Target, a bacterial DUF503 domain-containing protein: MKCCLGLLTVELHFGESRSLKDRRRIMNSVKERIRQRFNVSVAEADFGDVWQRGGLIISGAAVTPAAVEQCFRSLLSFLEEDPRILVISPQIRYYE

Starting binder, a nanobody (VHH): EVQLVESGGGLVQAGGSLRLSCVASGIISSRKQMAWYRQPPGNERDWVATINSVIAFYADSVKGRFTVSRDNAKNTLYLQMNSLEPEDTATYYCWDLKYFIWGQGTLVTVSS

Modelled complex:
């Protein structure tokens, strides 16, 4: 049986966020919207005290690396449409 | 397929300036987010600057010295690099989030 696990990591910049509360609210919204639209696991990466930055760790499974890539490209396009965030340094790793 | 081609790299003395170009296939205005990254010799690729349709964002190490811009008429993304330091030596890459692609890179060497 063919299978592939993918790991997508991204850094997010929150543009004009003025507070940690604002950043938290936006990050929680982004995580939930991803879970609603995509069959993936989402965790928040630690970025310390930087108010305008955060990170996401996303995993997904499919039958091939190409299918994982297509899922992650769709997810990245979805994030690009969100005016509250800027996607920085996306990286994909594949495990077969 | 979609392509990105970087140019403008070279050897420059510390304190000098260079302007990098990235020519994109297709209409650059349809690309919502584009970015510059760099890979210093023997190191990982680092984020430099990102531009979207509204504003530009910069890594702390280049803020105030580098400026990202684009020219829709020429389908070109630019990186103006001023006050260059030896630590800026790297291969510079153009990145397109929409198509998830990299350019081939252009080497910048800053001598002391």
């Amino acid at each position: 049986m063919k299978c592939c696990l993918g790991l997508l990591t991204v850094e997010l910049h929150f543009g004009e966020s003025r507070s940690l509360k604002d950043r938290r609210r936006i990050m929680n919204s982004v995580k939930e919207r991803i879970r609603q639209r995509f069959n993936v696991s989402v965790a928040e990466a630690d970025f310390g005290d930087v108010w305008q930055r955060g990170g996401l760790i996303i995993s997904g499974a499919a039958v091939t690396p190409a299918a994982v890539e297509q899922c992650f490209r769709s997810l990245l396009s979805f994030l690009e449409e969100d005016p509250r965030i800027l996607v920085i340094s996306p990286q994909i790793r594949y495990y077969e | 397929e979609v392509q990105l081609v970087e140019s403008g790299g070279g050897l420059v003395q510390a304190g000098g300036s260079l302007r990098l170009s990235c020519v994109a296939s297709g209409i650059i205005s349809s690309r919502k987010q584009m970015a510059w990254y760099r890979q210093p010799p023997g190191n990982e690729r680092d984020w430099v600057a990102t531009i979207n349709s509204v504003i530009a964002f910069y890594a702390d190490s280049v803020k105030g010295r580098f400026t990202v811009s684009r020219d829709n008429a020429k389908n070109t993304l630019y990186l103006q690099m001023n006050s260059l330091e030896p630590e800026d030596t790297a291969t510079y890459y153009c990145w397109d989030l929409k198509y998830f692609i990299w350019g081939q890179g252009t080497l910048v060497t800053v001598s002391s």

The site spans a target helix bearing R73, L76 and E80, a largely nonpolar loop running from L86 to P90, and a neighboring strand bearing H13. In the starting design, the nanobody's CDR1 meets E80, CDR2 gathers around L86, CDR3 lies between helix and loop, and framework residues Y37 and W47 touch I88 and S89. All structures and binding effects described here are predictions, not measurements. Numbering is sequential along each chain and follows no antibody scheme. Each trial is compared with the incumbent, the best design up to that point.

Trial 1 makes the CDR1 edit Q33V, and with it in place, predicted binding rises. Binder Q33 lay against target L86 and hydrogen-bonded to E80 and the V87 backbone, whereas V33 only grazes these three residues. Binder K32 also loses its hydrogen bond to E80 and its salt bridge to E81. In exchange, the framework engages differently: Y37 shifts its hydrogen bond from the target backbone at S89 to P90, E44 gains a salt bridge to R93, and the R45 backbone bonds to Q91. The smaller side chain may let the nanobody settle into a better position overall. Q33V is carried forward.

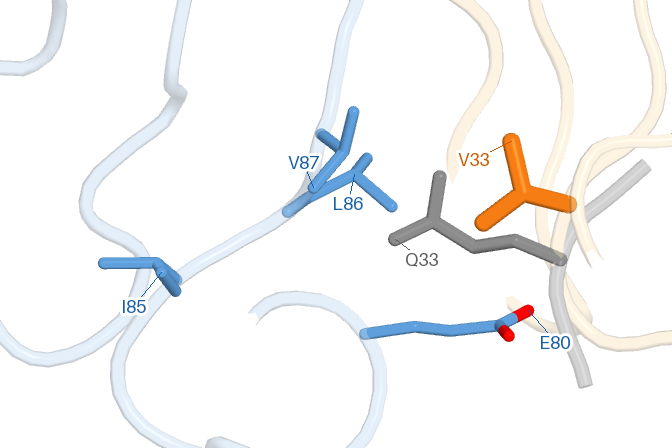
Q33V beside target E80, L86 and V87, with the old side chain in gray, the new one in orange and target residues in blue. Each close-up shows one of several predicted models, with close polar atoms joined by dashes; the text goes by what most predictions agree on, which may be fewer bonds.

Trial 2 tests F100L in CDR3, which appears strongly unfavorable to predicted binding. The ring of binder F100 rests against target E69, R73, L76 and I92. Leucine is also nonpolar but lacks that broad, flat face, and the variant has no reliable modelled placement. Hydrophobicity alone seems insufficient here.

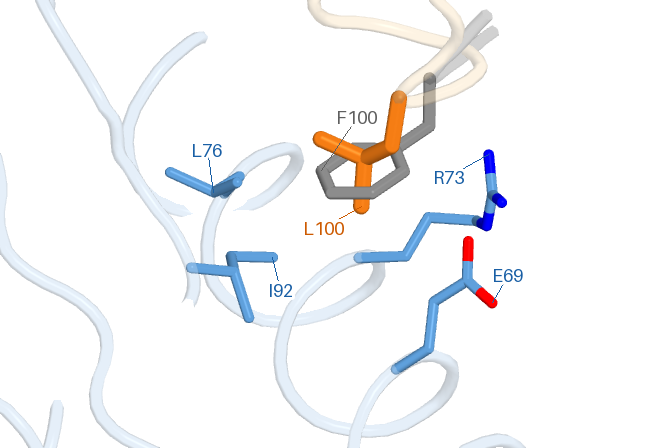
F100L with target E69, R73, L76 and I92.

Trial 3, the L97Q variant in CDR3, is predicted to bind much worse and is dropped. Binder L97 sits between target L76 and E80 on the helix and V87 on the loop. No dependable complex emerges with glutamine, plausibly because a polar amide pays a price for shedding water in this largely nonpolar spot.

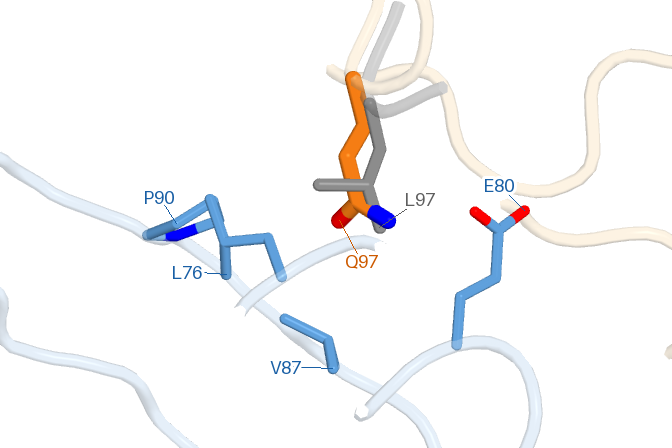
L97Q with target L76, E80, V87 and P90.

In trial 4, for the CDR2 variant combining T50I and F57N, computed affinity declines steeply. Binder T50 touches target I88, and F57 spreads over H13, L86 and I88. The edits enlarge one side chain and replace the other's ring with a small polar group. The resulting placement is uncertain, and either edit could be responsible.

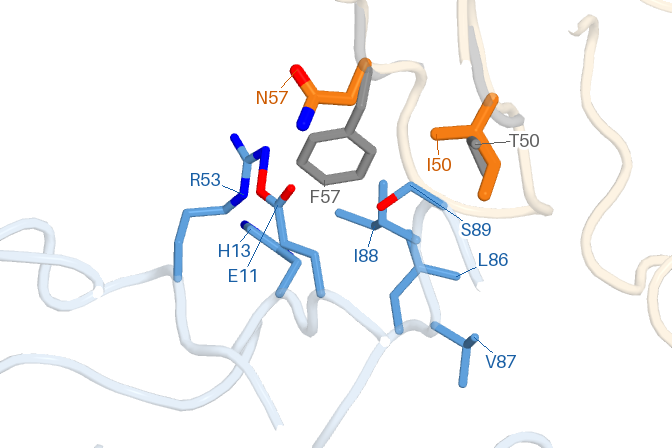
T50I and F57N overlaid on the incumbent's pose, near target H13, L86 and I88.

Trial 5 pairs F57M with L97F, and the modelled interaction loses much of its strength against the incumbent. Both edits keep nonpolar character but change shape: a flexible chain replaces the ring on target H13, L86 and I88, and a ring replaces the leucine on L76, E80 and V87. No trustworthy binding arrangement results, and the two effects cannot be separated.

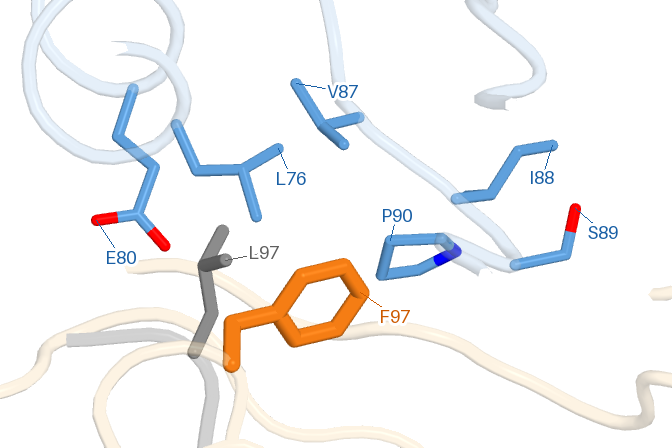
L97F with target L76, E80, V87 and P90.

Trial 6 introduces T50L alone, and with it predicted binding falls sharply. Leucine might seem a natural partner for target I88, which binder T50 touches, but the variant cannot be placed with confidence. The position may have too little room for a longer side chain, or may need the threonine hydroxyl.

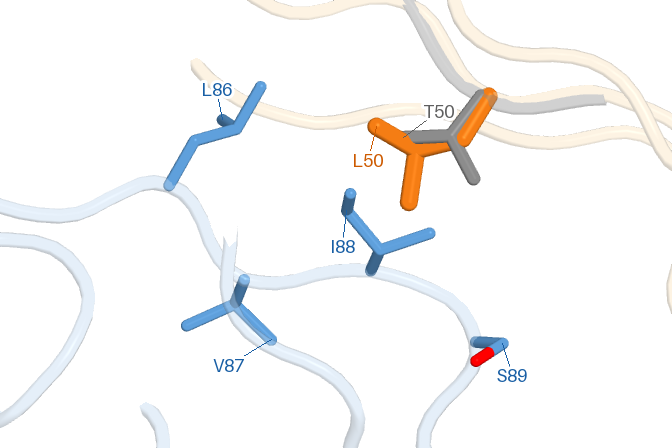
T50L overlaid on the incumbent's pose, near target L86, V87, I88 and S89.

In trial 7, it seems that L97F on its own is highly unfavorable to computed binding. The contacts of binder L97 with target L76, E80 and V87 give way to an ill-defined complex, so this edit could account for trial 5 by itself. Together with L97Q, it suggests a space that needs a nonpolar side chain but cannot fit a rigid ring.

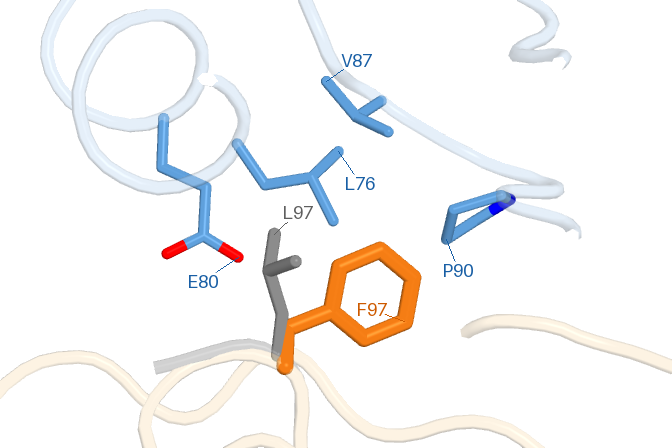
L97F among target L76, E80, V87 and P90.

Trial 8, the variant with F57L and F100D, is expected to bind far worse and is discarded. It removes two binder rings, one on target H13, L86 and I88 and the other on R73, L76 and their neighbors. Aspartate could in principle pair with R73, but it also brings negative charge near target E69. No credible arrangement is available to apportion the loss.

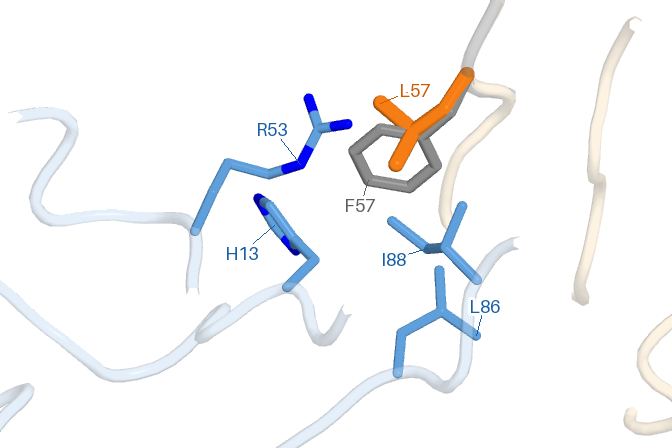
F57L overlaid on the incumbent's pose, near target H13, R53, L86 and I88.

In trial 9, for the CDR1 variant with K32H and V33H, predicted affinity declines. Binder K32 lay against target E80, while H32 makes no lasting contact. H33 rests on E80 and hydrogen-bonds to it, where valine barely reached. Elsewhere, however, the binder loses the contacts of R45 with target Q91, N52 with L86 and F100 with L76. As in trial 1, a polar bond from position 33 appears to be worth less than the fit of the wider interface, although K32H may contribute.

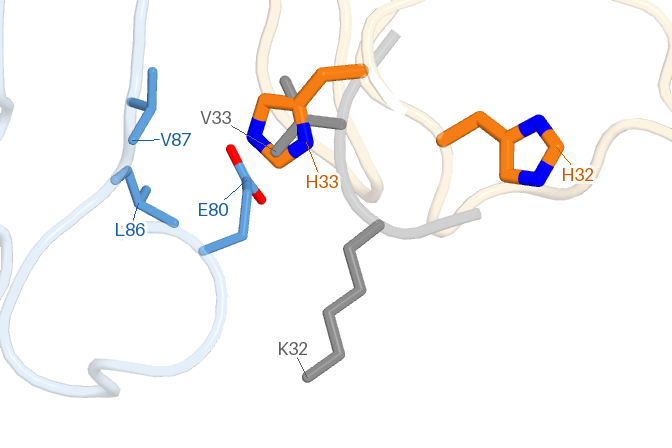
K32H and V33H with target E80, L86 and V87.

Trial 10 tests F57W, whose modelled interaction is far weaker than the incumbent's. Tryptophan preserves aromatic character, yet the variant finds no convincing position on the target. Its larger double ring may not fit where binder F57 lies across target H13, L86 and I88.

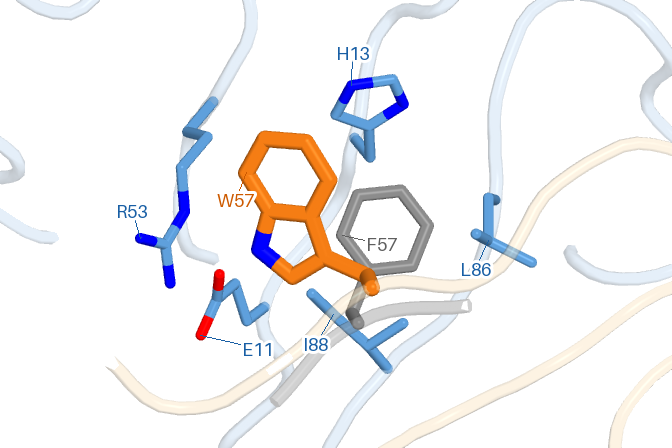
F57W with target H13, R53, L86 and I88.

Trial 11 combines K32R and F57H, and with both in place, expected binding drops steeply. Arginine keeps the positive charge beside target E80, while histidine puts a smaller, more polar ring against H13, L86 and I88. Poorer cover of those nonpolar side chains is a plausible cause, but the complex is poorly defined and neither edit is tested alone.

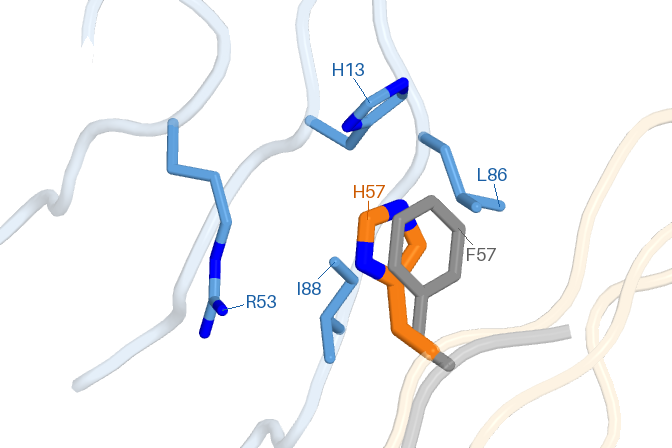
F57H with target H13, R53, L86 and I88.

Trial 12 makes the edit F100E, which appears very unfavorable to predicted binding. The binder gives up its ring contacts with target E69, R73, L76 and I92, and no reliable arrangement replaces them. Any attraction to R73 may be outweighed by repulsion from E69 or by the cost of burying a charge beside L76.

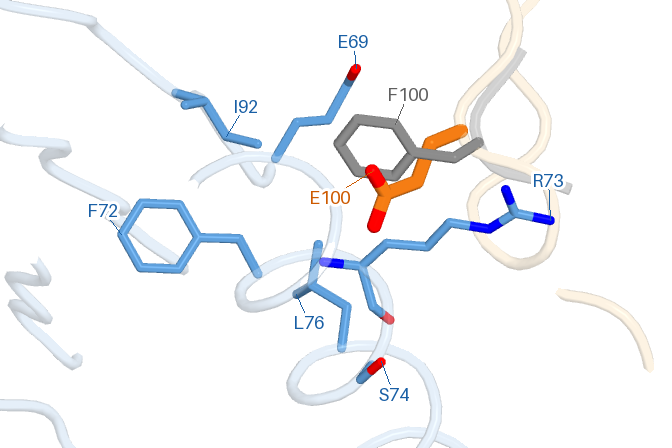
F100E overlaid on the incumbent's pose, near target E69, R73, L76 and I92.

Trial 13, the variant with K32N and N52Y, is predicted to bind better and is kept. Binder N32 no longer maintains the contact that lysine made with target E80. In CDR2, Y52 rests on target L86 as asparagine did, but offers a broad ring to that nonpolar side chain. Better coverage of L86 is a reasonable explanation, though the paired edits prevent assigning credit. The incumbent now carries K32N, Q33V and N52Y.

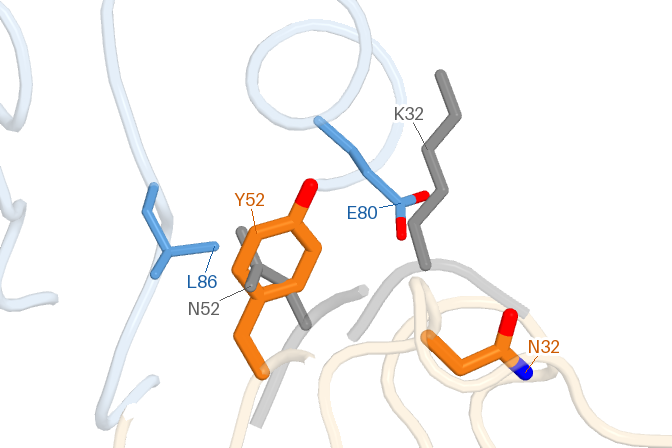
K32N and N52Y with target E80 and L86.

In trial 14, for the F100Q variant, computed affinity improves. Binder F100 lay against target E69, R73 and L76. Q100 stays against R73, makes hydrogen bonds with it involving the backbone of each residue, and adds another to S77, while binder R45 loses its bond to Q91. A neutral amide can both donate and accept hydrogen bonds, which may explain why glutamine suits this helix when leucine and the acidic residues did not. Those were tested before K32N and N52Y, however, so the comparison is imperfect. F100Q is carried forward.

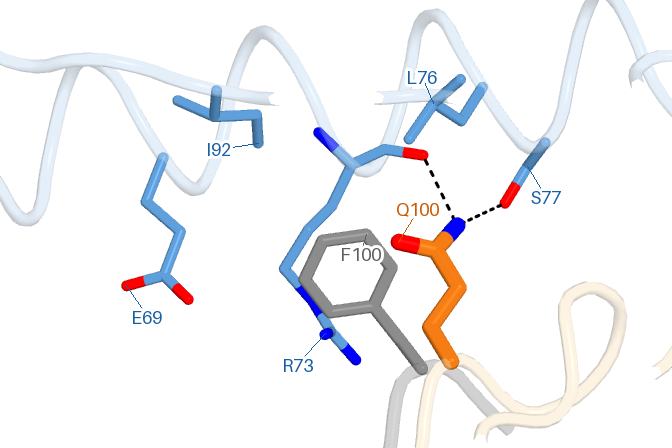
F100Q with target E69, R73, L76 and S77.

Trial 15 revisits L97Q in the updated design, and the predicted interaction again loses much of its strength. Binder L97 now contacts target E80 and V87, and replacing it once more leaves the placement unresolved. The same outcome in two backgrounds supports a need for nonpolar packing at this position.

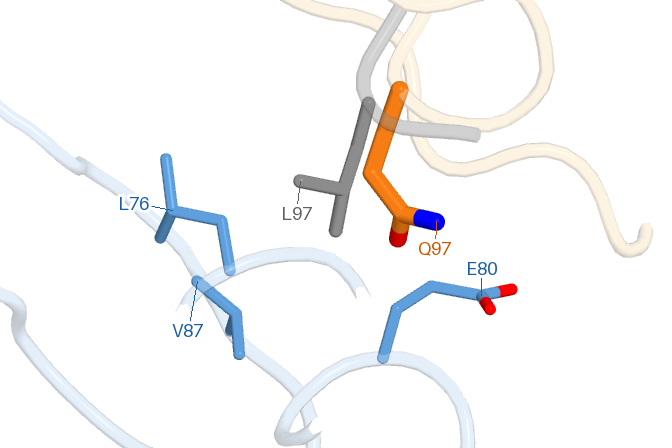
L97Q overlaid on the incumbent's pose, near target L76, E80 and V87.

Trial 16 introduces F57I, and with it modelled binding falls a long way. Isoleucine is nonpolar but compact and branched, and probably cannot span target H13, L86 and I88 as the binder's phenylalanine does. No dependable complex is obtained. Alongside F57W, this points to a requirement for both size and shape.

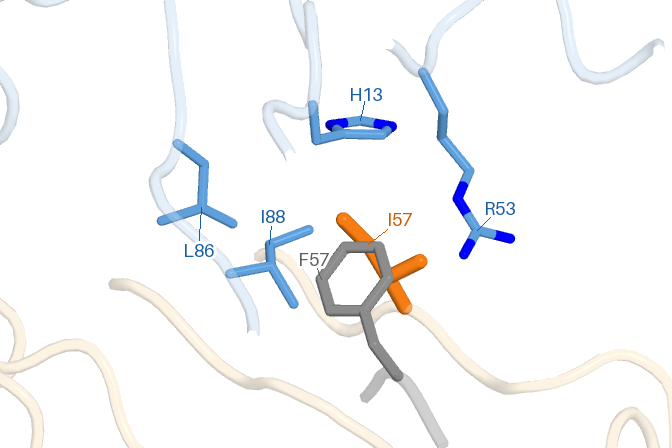
F57I with target H13, R53, L86 and I88.

In trial 17, it seems that V33I is strongly unfavorable to expected binding. Binder V33 by now rests on target L86, and adding a single methylene group leaves the variant without a secure placement. Crowding would fit the poorer results with glutamine and histidine here, but the contacts do not explain why this loss is so large.

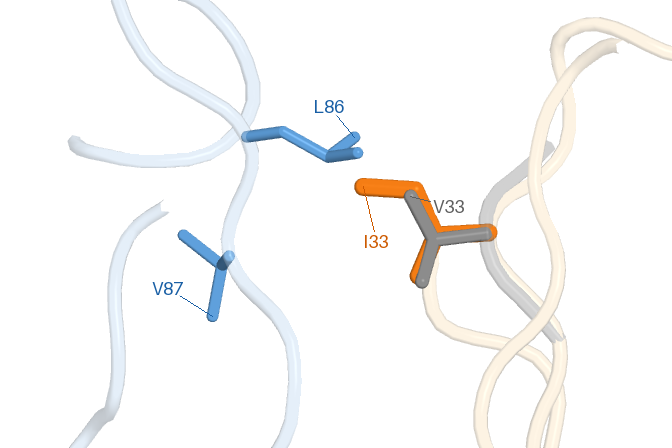
V33I overlaid on the incumbent's pose, near target L86 and V87.

Trial 18, the variant with T50V and Y52W, is predicted to bind much worse and is set aside. In the incumbent, binder T50 both touches target I88 and hydrogen-bonds to its backbone. Valine has a similar shape but cannot make that bond, and tryptophan enlarges the ring that Y52 lays on L86. Either change could explain why the complex becomes uncertain.

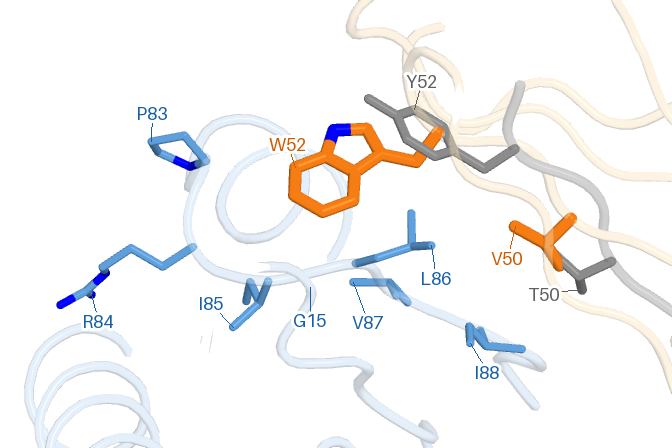
T50V and Y52W with target L86, V87 and I88.

In trial 19, for the Y52I variant, computed affinity declines sharply. The contact between binder Y52 and target L86 gives way to an unreliable placement. Since asparagine was tolerated here earlier, a ring is not essential; isoleucine's branching close to the backbone may instead disturb CDR2.

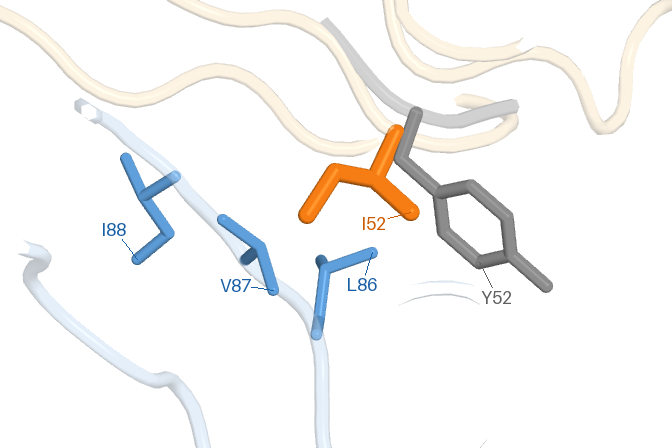
Y52I overlaid on the incumbent's pose, near target L86, V87 and I88.

The best design overall is that of trial 14, carrying K32N, Q33V, N52Y and F100Q. It is predicted to bind far better than the starting design, with moderate confidence in the modelled interface.

Final binder sequence: EVQLVESGGGLVQAGGSLRLSCVASGIISSRNVMAWYRQPPGNERDWVATIYSVIAFYADSVKGRFTVSRDNAKNTLYLQMNSLEPEDTATYYCWDLKYQIWGQGTLVTVSS

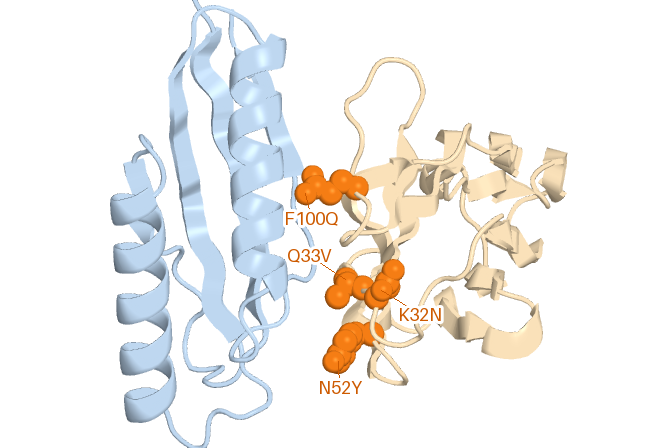
The whole final complex, with the target in pale blue, the binder in pale orange and side chains that differ from the start as orange spheres.

The predictions favor a binder that closely covers the target's L86–P90 loop. Phenylalanine at binder position 57 spans H13, L86 and I88, and leucine at 97 fits between E80 and V87. Around L86, the preferred residues are a compact valine at 33 and tyrosine at 52, the latter gained only together with K32N. Threonine at 50 supplies small size and a hydrogen bond to the I88 backbone. On the helix, the predictions favor a neutral glutamine at 100, bonding with R73 and S77, while a lysine at 32 beside E80 appears dispensable.

The remaining contacts are untested by edits. Binder W47 covers target I88, S89 and Q91, W95 and Y37 meet P90, and E44, R45 and D46 engage R93, the two acidic residues through salt bridges.

The predictions disfavor larger side chains at 33 and 50, isoleucine at 52, every tested replacement at 57, an amide or a ring at 97, and leucine or negative charge at 100. Even conservative nonpolar substitutions cause large predicted losses, so this surface appears to reward precise shape and well-placed neutral hydrogen bonds more than added hydrophobic bulk.